The starting design is a 123-residue nanobody aimed at a RelE/ParE family toxin from a type II toxin-antitoxin system of the Pseudomonadaceae.

Target sequence: MSKSIRLRPEVEAELEAAIDWYEACAPGLGSDFIRAVEASLASIERNPEYYQIVFDTARRALLRRFPYALIYSIEPDAIVIVACLHTRQNPDRWQQRVE

Starting nanobody: QVQLQESGGGLVQAGDSLRLSCAASGRTISKNAVGWFRQAPGKEREFVAASLYISRYADSVKGRFTISRNNAKNTVYLQMNSLKPEDTAVYYCVATIEGGGYLDIGEGEFDYWGQGTQVTVSS

Residues are numbered sequentially along each chain, without an antibody scheme. The structures and binding outcomes are all computational estimates, and none has been measured.

The nanobody sits mainly on its CDR2. Its Tyr53 lies across the target's Ile5, Glu38, Leu41, Ala42 and Glu45, and its Leu52 rests against Glu38. Its Ile54 reaches the target's Leu15 and Ile34, and its Arg56 meets Ile19 and Ile34. From CDR3, Tyr102 also leans on Ile34. Each new design is made from, and compared with, the best so far, called the reference.

## Design 1: positions 54 and 106

With phenylalanine in place of Ile54 in CDR2 and leucine in place of Gly106 in CDR3, computed binding goes up. Isoleucine touched the target's Leu15 and Ile34, whereas the ring reaches Leu7, Leu15 and Leu41, a hydrophobic cluster that plausibly suits it. Backbone hydrogen bonding to the target's Glu38 shifts from CDR2 to the binder's Tyr102, and Leu103 settles against the target's Ser31 and Ile34. Position 106 makes no lasting contact either way, so phenylalanine is the likelier cause, though it is not tested alone. Both mutations enter the reference.

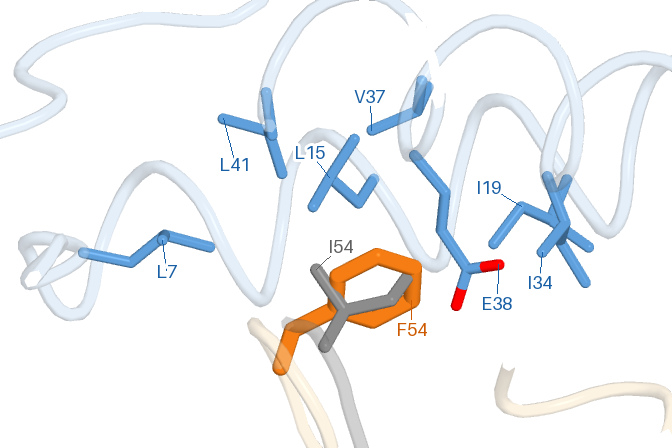
Phenylalanine in place of Ile54 near the target's Leu7, Leu15 and Leu41, with the old side chain gray, the new one orange and target residues blue. In every panel, a dashed line is a polar contact in that particular model; some don't hold up in repeat predictions, and the text doesn't count them.

## Design 2: position 111

Valine in place of Asp111 in CDR3 leaves computed binding about the same. Neither side chain keeps contact with the target, which probably explains why removing the charge matters so little. The reference stands.

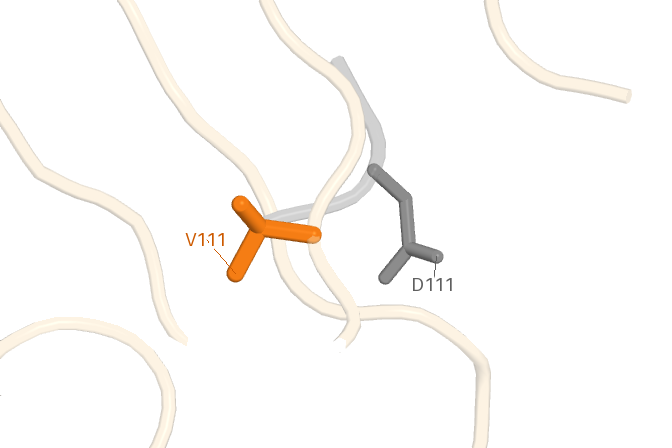
Valine in place of Asp111, with no target residue near enough to draw.

## Design 3: position 31

Serine in place of Lys31 in CDR1 has a neutral predicted effect. The lysine's hydrogen bond to the target's Ser2 disappears, while the binder's Tyr53 gains packing against the target's Glu45. The bond to Ser2 seems dispensable, but the mutation is not kept.

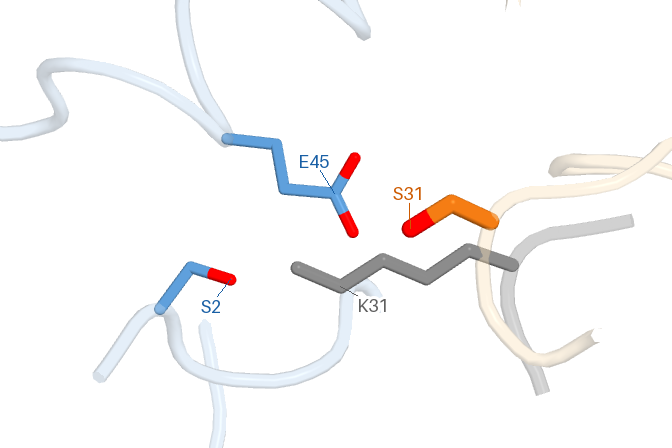
Serine in place of the binder's Lys31, with the target's Ser2 and Glu45.

## Design 4: positions 98 and 103

Aspartate in place of Glu98 and threonine in place of Leu103, both in CDR3, hardly move computed binding. Position 98 stays out of the interface. Threonine keeps leucine's contacts with the target's Ser31, Ile34 and Arg35 and hydrogen-bonds to that arginine, which also forms a salt bridge with the binder's Glu107. The added polar contacts bring no evident gain, and the reference is unchanged.

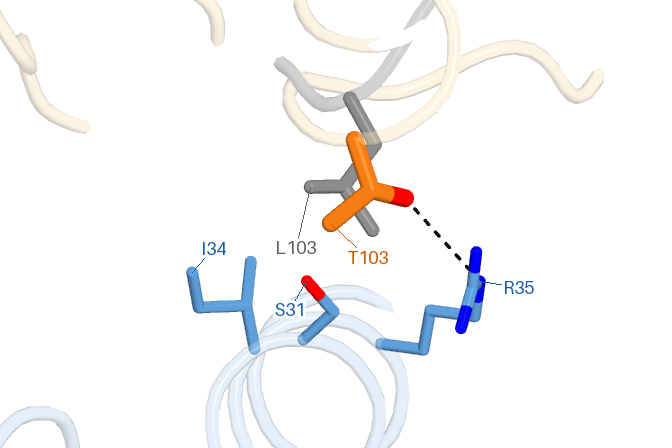
Threonine in place of Leu103, beside the target's Ser31, Ile34 and Arg35.

## Design 5: positions 56 and 102

Leucine in place of both Arg56 in CDR2 and Tyr102 in CDR3 has a large positive predicted effect. Position 56 gives up a salt bridge to the target's Glu16 and contact with Ile19, and lies against Ile34. Position 102 moves its packing from the target's Ile34 to Glu38, keeping its backbone hydrogen bond. The binder's Tyr53 also gains the target's Ala42 and Glu45, and Phe54 gains Val37. The smaller side chains may let both loops seat more closely, though their shares cannot be separated. This becomes the reference.

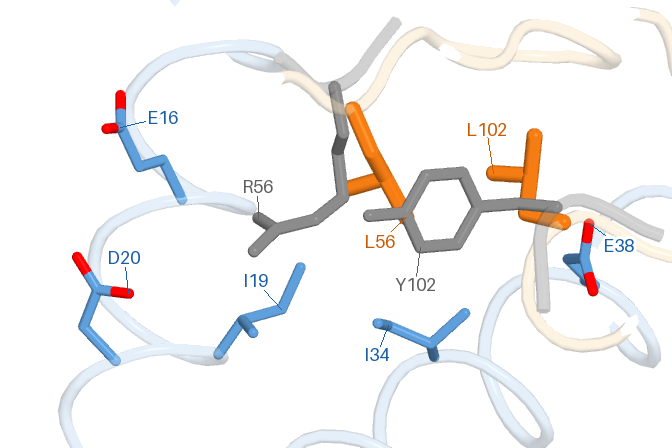
Leucines in place of Arg56 and Tyr102, with the target's Glu16, Ile19, Ile34 and Glu38.

## Design 6: position 53

Aspartate in place of Tyr53 in CDR2 sends computed binding sharply down. Tyrosine spanned the target's Ile5, Leu41, Ala42 and Glu45, hydrogen-bonding to the last, while aspartate reaches only Ile5 and Leu41. It covers less surface and brings a negative charge near the target's Glu38 and Glu45, and both probably hurt. Tyrosine stays.

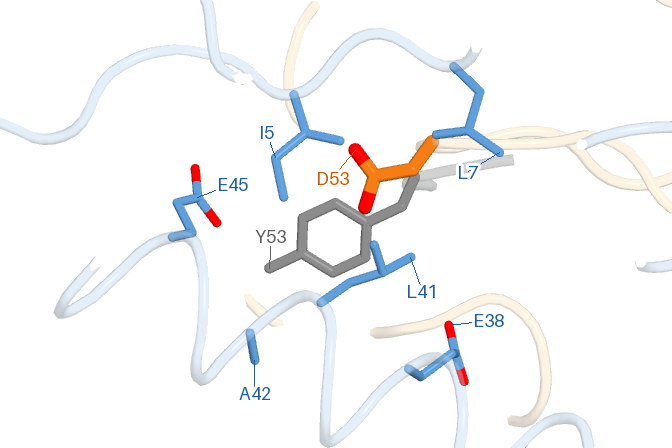
Aspartate in place of Tyr53, with the target's Ile5, Leu41, Ala42 and Glu45.

## Design 7: positions 54 and 103

For tryptophan in place of Phe54 together with isoleucine in place of Leu103, the predicted effect is negative. Tryptophan keeps the target's Leu15, Val37 and Leu41 and adds Leu7, Ile34 and Glu38. Isoleucine retains leucine's partners, and the binder's Glu107 again pairs with the target's Arg35. The contacts do not explain the decline, although the larger ring may crowd the site. Neither mutation is kept.

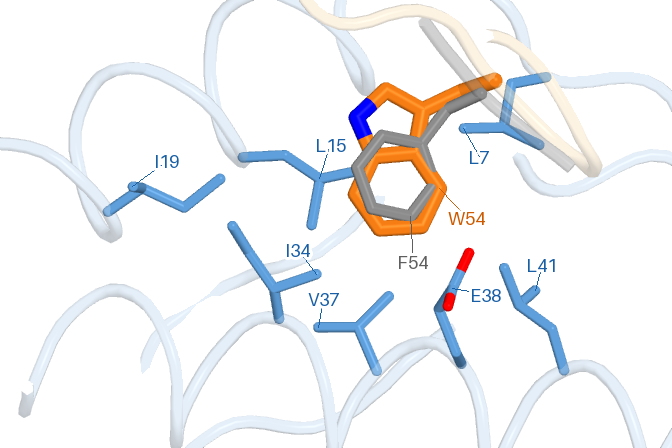
Tryptophan in place of Phe54, among the target's Leu7, Leu15, Val37 and Leu41.

## Design 8: positions 31 and 101

Computed binding falls steeply with arginine in place of Lys31 in CDR1 and aspartate in place of Gly101 in CDR3. Arginine hydrogen-bonds to the target's Ser2, which lysine only brushes in this reference. Glycine grazed the target's Glu38, and aspartate now puts a like charge beside it. Repulsion is the likelier culprit, and the pair is discarded.

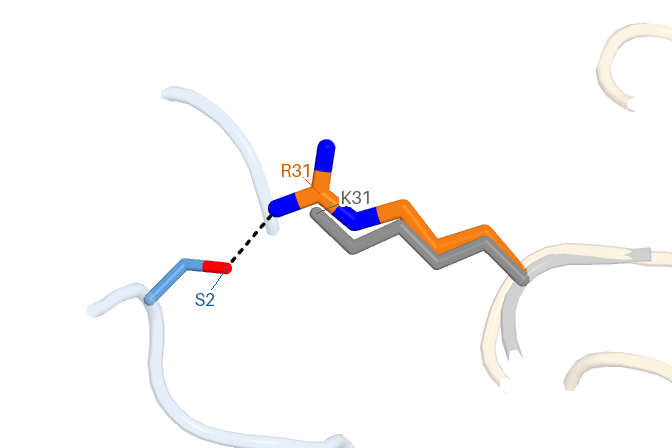
Arginine in place of the binder's Lys31, near the target's Ser2.

## Design 9: positions 54 and 97

Valine in place of Phe54, with glycine in place of Ile97 in CDR3, gives a strongly negative predicted effect. Valine keeps the target's Leu15 but loses Val37 and Leu41. Backbone hydrogen bonding to the target's Glu38 returns from Leu102 to CDR2, much as at the start, and a new salt bridge from the binder's Lys31 to the target's Glu45 does not compensate. Valine probably underfills the site, though glycine could also loosen CDR3 without touching the target. The reference holds.

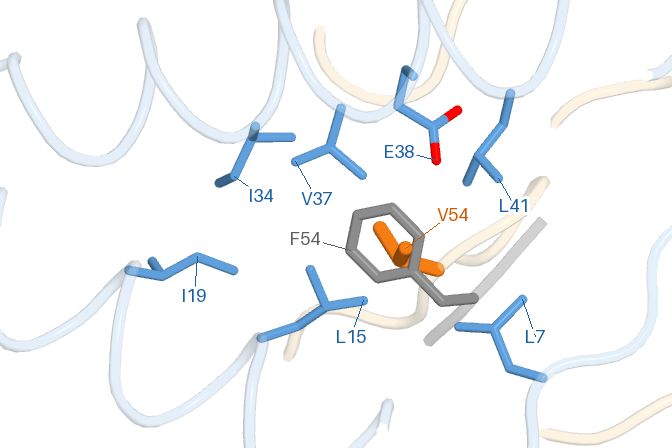
Valine in place of Phe54, with the target's Leu15, Val37, Glu38 and Leu41.

## Design 10: position 56

With lysine in place of Leu56, computed binding goes down. Leucine lay against the target's Ile34, whereas lysine only skims Ile19, and the binder's Leu102 loses its packing on the target's Glu38. The binder's Lys31 gains a salt bridge to the target's Glu45, but a long, charged side chain at 56 seems poorly suited to the two isoleucines. Leucine is retained.

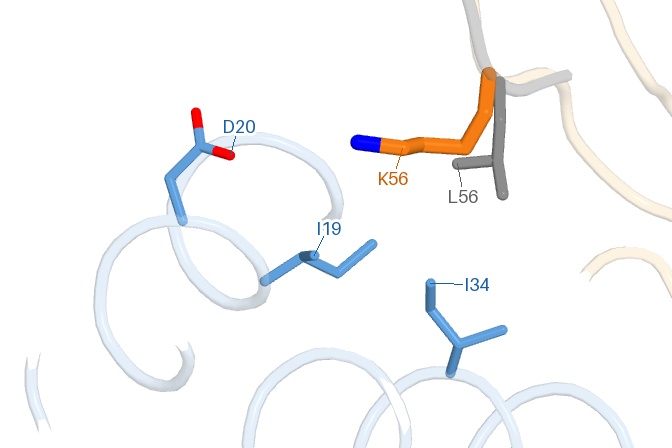
Lysine in place of Leu56, near the target's Ile19, Asp20 and Ile34.

## Design 11: positions 101 and 103

Lysine in place of Gly101 and tyrosine in place of Leu103 lower computed binding. Lysine lies against the target's Glu38 without forming a salt bridge, and the binder's Leu102 loses its packing there. Tyrosine keeps the target's Arg35 and gains a backbone hydrogen bond to Glu38, but leaves Ser31 and Ile34. The added bulk may displace CDR3, and neither mutation goes forward.

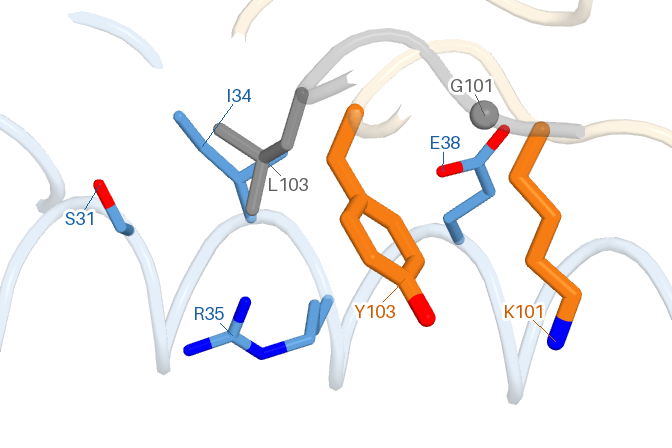
Tyrosine in place of Leu103 and lysine in place of Gly101, with the target's Ile34, Arg35 and Glu38.

## Design 12: positions 53 and 107

The predicted effect of threonine in place of Tyr53, with tyrosine in place of Glu107 in CDR3, is negative. Like aspartate, threonine reaches the target's Ile5 and Leu41 but misses Ala42 and Glu45. Position 107 trades a glancing contact with the target's Arg35 for a hydrogen bond to Ser31. Lost coverage at 53 would fit design 6, though either mutation could contribute. Both are dropped.

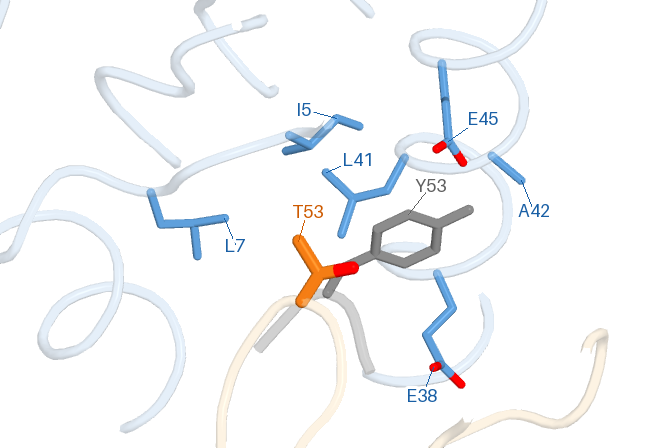
Threonine in place of Tyr53, with the target's Ile5, Leu41, Ala42 and Glu45.

## Design 13: positions 101 and 103

Leucine in place of Gly101 and lysine in place of Leu103 bring computed binding far down. The new leucine presses against the target's Arg35 and Glu38. Lysine keeps Ser31 and Arg35 but loses Ile34, and sets a positive charge near the arginine. Every replacement of Gly101 has accompanied a decline, suggesting little room there, but each came with a second mutation. The reference remains design 5.

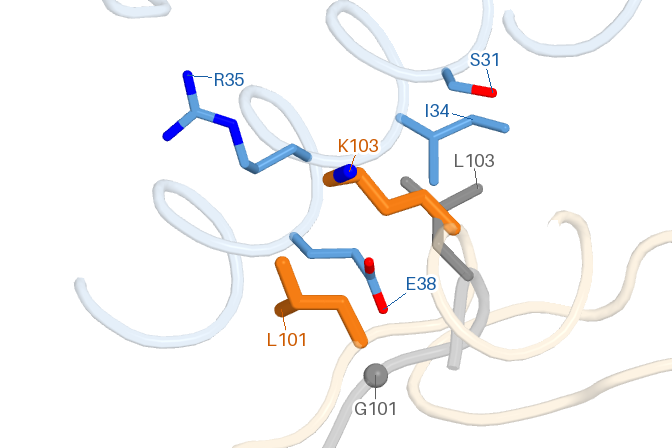
Lysine in place of Leu103 and leucine in place of Gly101, beside the target's Ile34, Arg35 and Glu38.

## Design 14: position 53

Tryptophan in place of Tyr53 leaves computed binding essentially level. It covers the target's Ile5, Glu38, Leu41 and Ala42 but gives up the hydrogen bond to Glu45. Alongside the aspartate and threonine results, this suggests that a broad aromatic face matters more than that bond. The reference keeps tyrosine.

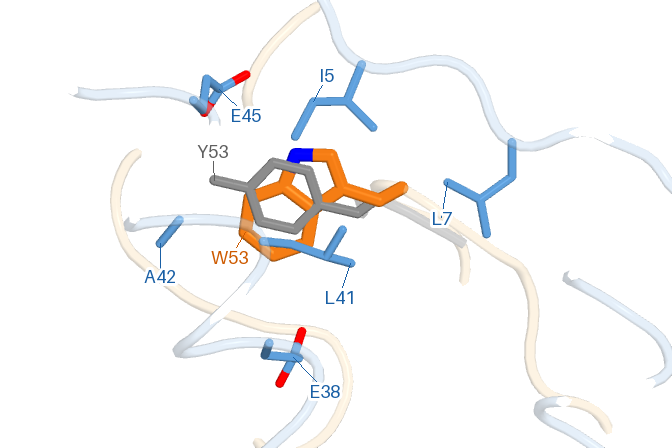
Tryptophan in place of Tyr53, with the target's Ile5, Glu38, Leu41 and Ala42.

## Design 15: position 103

Valine in place of Leu103 raises computed binding. It touches the same target residues, Ser31, Ile34 and Arg35, but its neighbors adjust. The binder's Leu102 takes over the target's Ile34 from Leu56, Phe54 reaches Leu7, and Glu107 forms a salt bridge with Arg35. That bridge also appeared with threonine and isoleucine, in designs that did not improve, so it is unlikely to be the whole explanation. A compact, nonpolar side chain may simply fit best. Valine joins the reference.

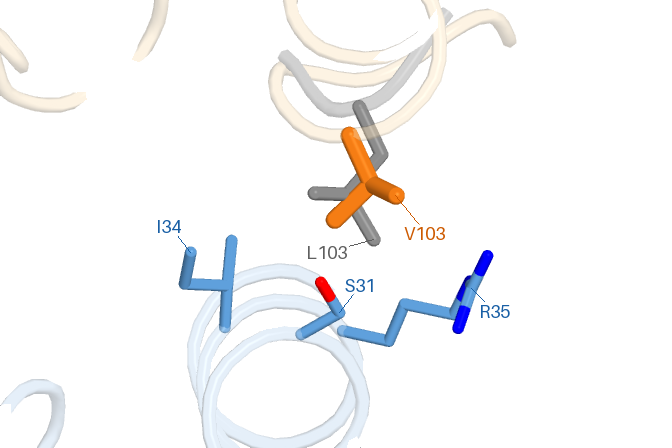
Valine in place of Leu103, against the target's Ser31, Ile34 and Arg35.

## Design 16: positions 54 and 103

Tryptophan in place of both Phe54 and Val103 has a large negative predicted effect. At 54, the ring keeps the target's Leu7 and Leu15 but exchanges Val37 and Leu41 for Ile19. At 103, it leaves Ser31 and Ile34 and lies on Arg35 and Glu38. The binder's Leu102 loses the target's Ile34, and Glu107 loses its salt bridge. Together the rings appear too bulky, and neither is kept.

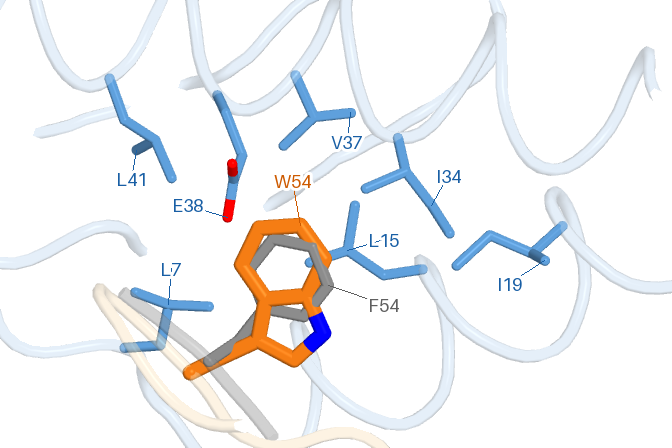
Tryptophan in place of Phe54, with the target's Leu7, Leu15, Ile19 and Leu41.

## Design 17: position 52

With proline in place of Leu52 in CDR2, computed binding drops sharply. Both residues only graze the target's Glu38, so the contacts offer no explanation. Proline restricts the backbone and may strain the loop that presents Tyr53 and Phe54. Leucine stays.

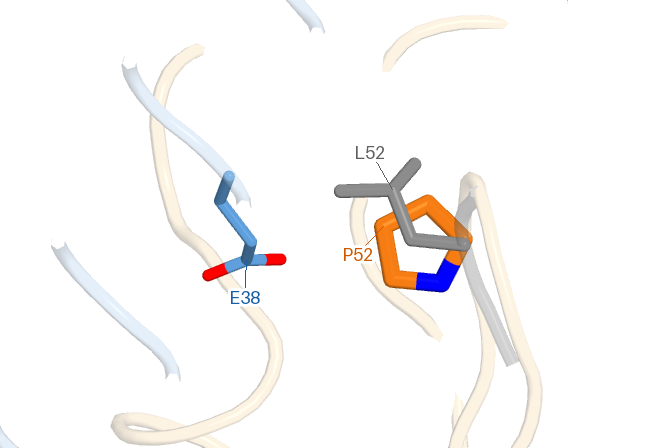
Proline in place of Leu52, near the target's Glu38.

## Design 18: positions 56 and 102

Tryptophan in place of Leu56 and asparagine in place of Leu102 take computed binding a long way down. Where leucine lightly touched the target's Ile19 and Ile34, tryptophan lies against Glu16 and Ile19. Asparagine adds a hydrogen bond to the target's Glu38 but loses Ile34, and the binder's Phe54 slips from Leu7 and Val37 toward Glu38. The polar gain probably cannot repay the lost hydrophobic packing, and the reference stands.

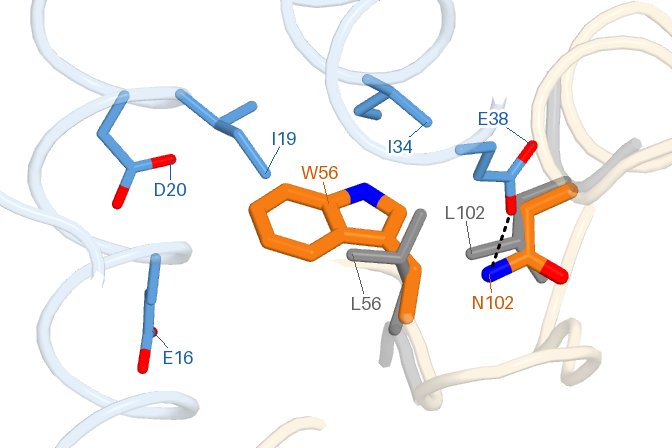
Asparagine in place of Leu102 and tryptophan in place of Leu56, with the target's Glu16, Ile19, Ile34 and Glu38.

## The final design and its interface

Design 15 is the best overall, with a confidently modelled interface and computed binding far above the start. Its mutated residues are Phe54, Leu56, Leu102, Val103 and Leu106.

Final nanobody: QVQLQESGGGLVQAGDSLRLSCAASGRTISKNAVGWFRQAPGKEREFVAASLYFSLYADSVKGRFTISRNNAKNTVYLQMNSLKPEDTAVYYCVATIEGGGLVDILEGEFDYWGQGTQVTVSS

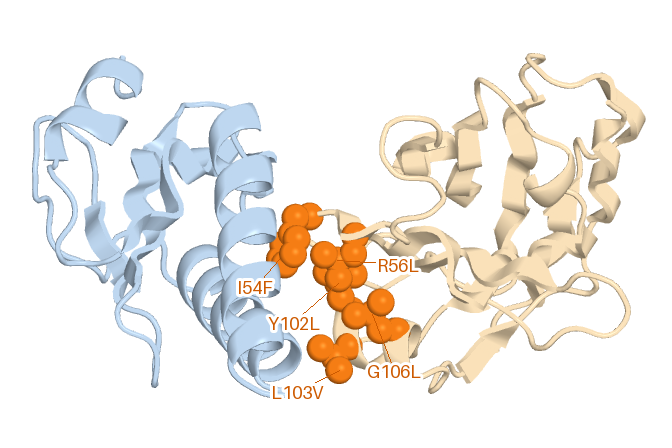
The final complex, with the target pale blue, the binder pale orange and the side chains that differ from the start as orange spheres.

The predictions favor a binder that covers the hydrophobic surface of the target's helices and adjoining strand with well-sized side chains. Position 53 wants a broad aromatic, tyrosine or tryptophan, over the target's Ile5, Leu41 and Ala42. Position 54 does best with phenylalanine among Leu7, Leu15, Val37 and Leu41. In CDR3, the favored pair is leucine at 102, meeting the target's Ile34 and making a backbone hydrogen bond to Glu38, and valine at 103, against Ser31, Ile34 and Arg35. Leucine is preferred at 56, despite its light contact. Salt bridges from the binder's Glu107 and framework Lys62 to the target's Arg35 and Glu16, respectively, complete the interface, though extra polar contacts did not reliably help.

The predictions argue against proline at 52, short polar residues at 53 and lysine at 56. Less firmly, because these came in pairs, they disfavor valine or tryptophan at 54, bulk or positive charge at 103, and any replacement of Gly101, particularly an acid beside the target's Glu38.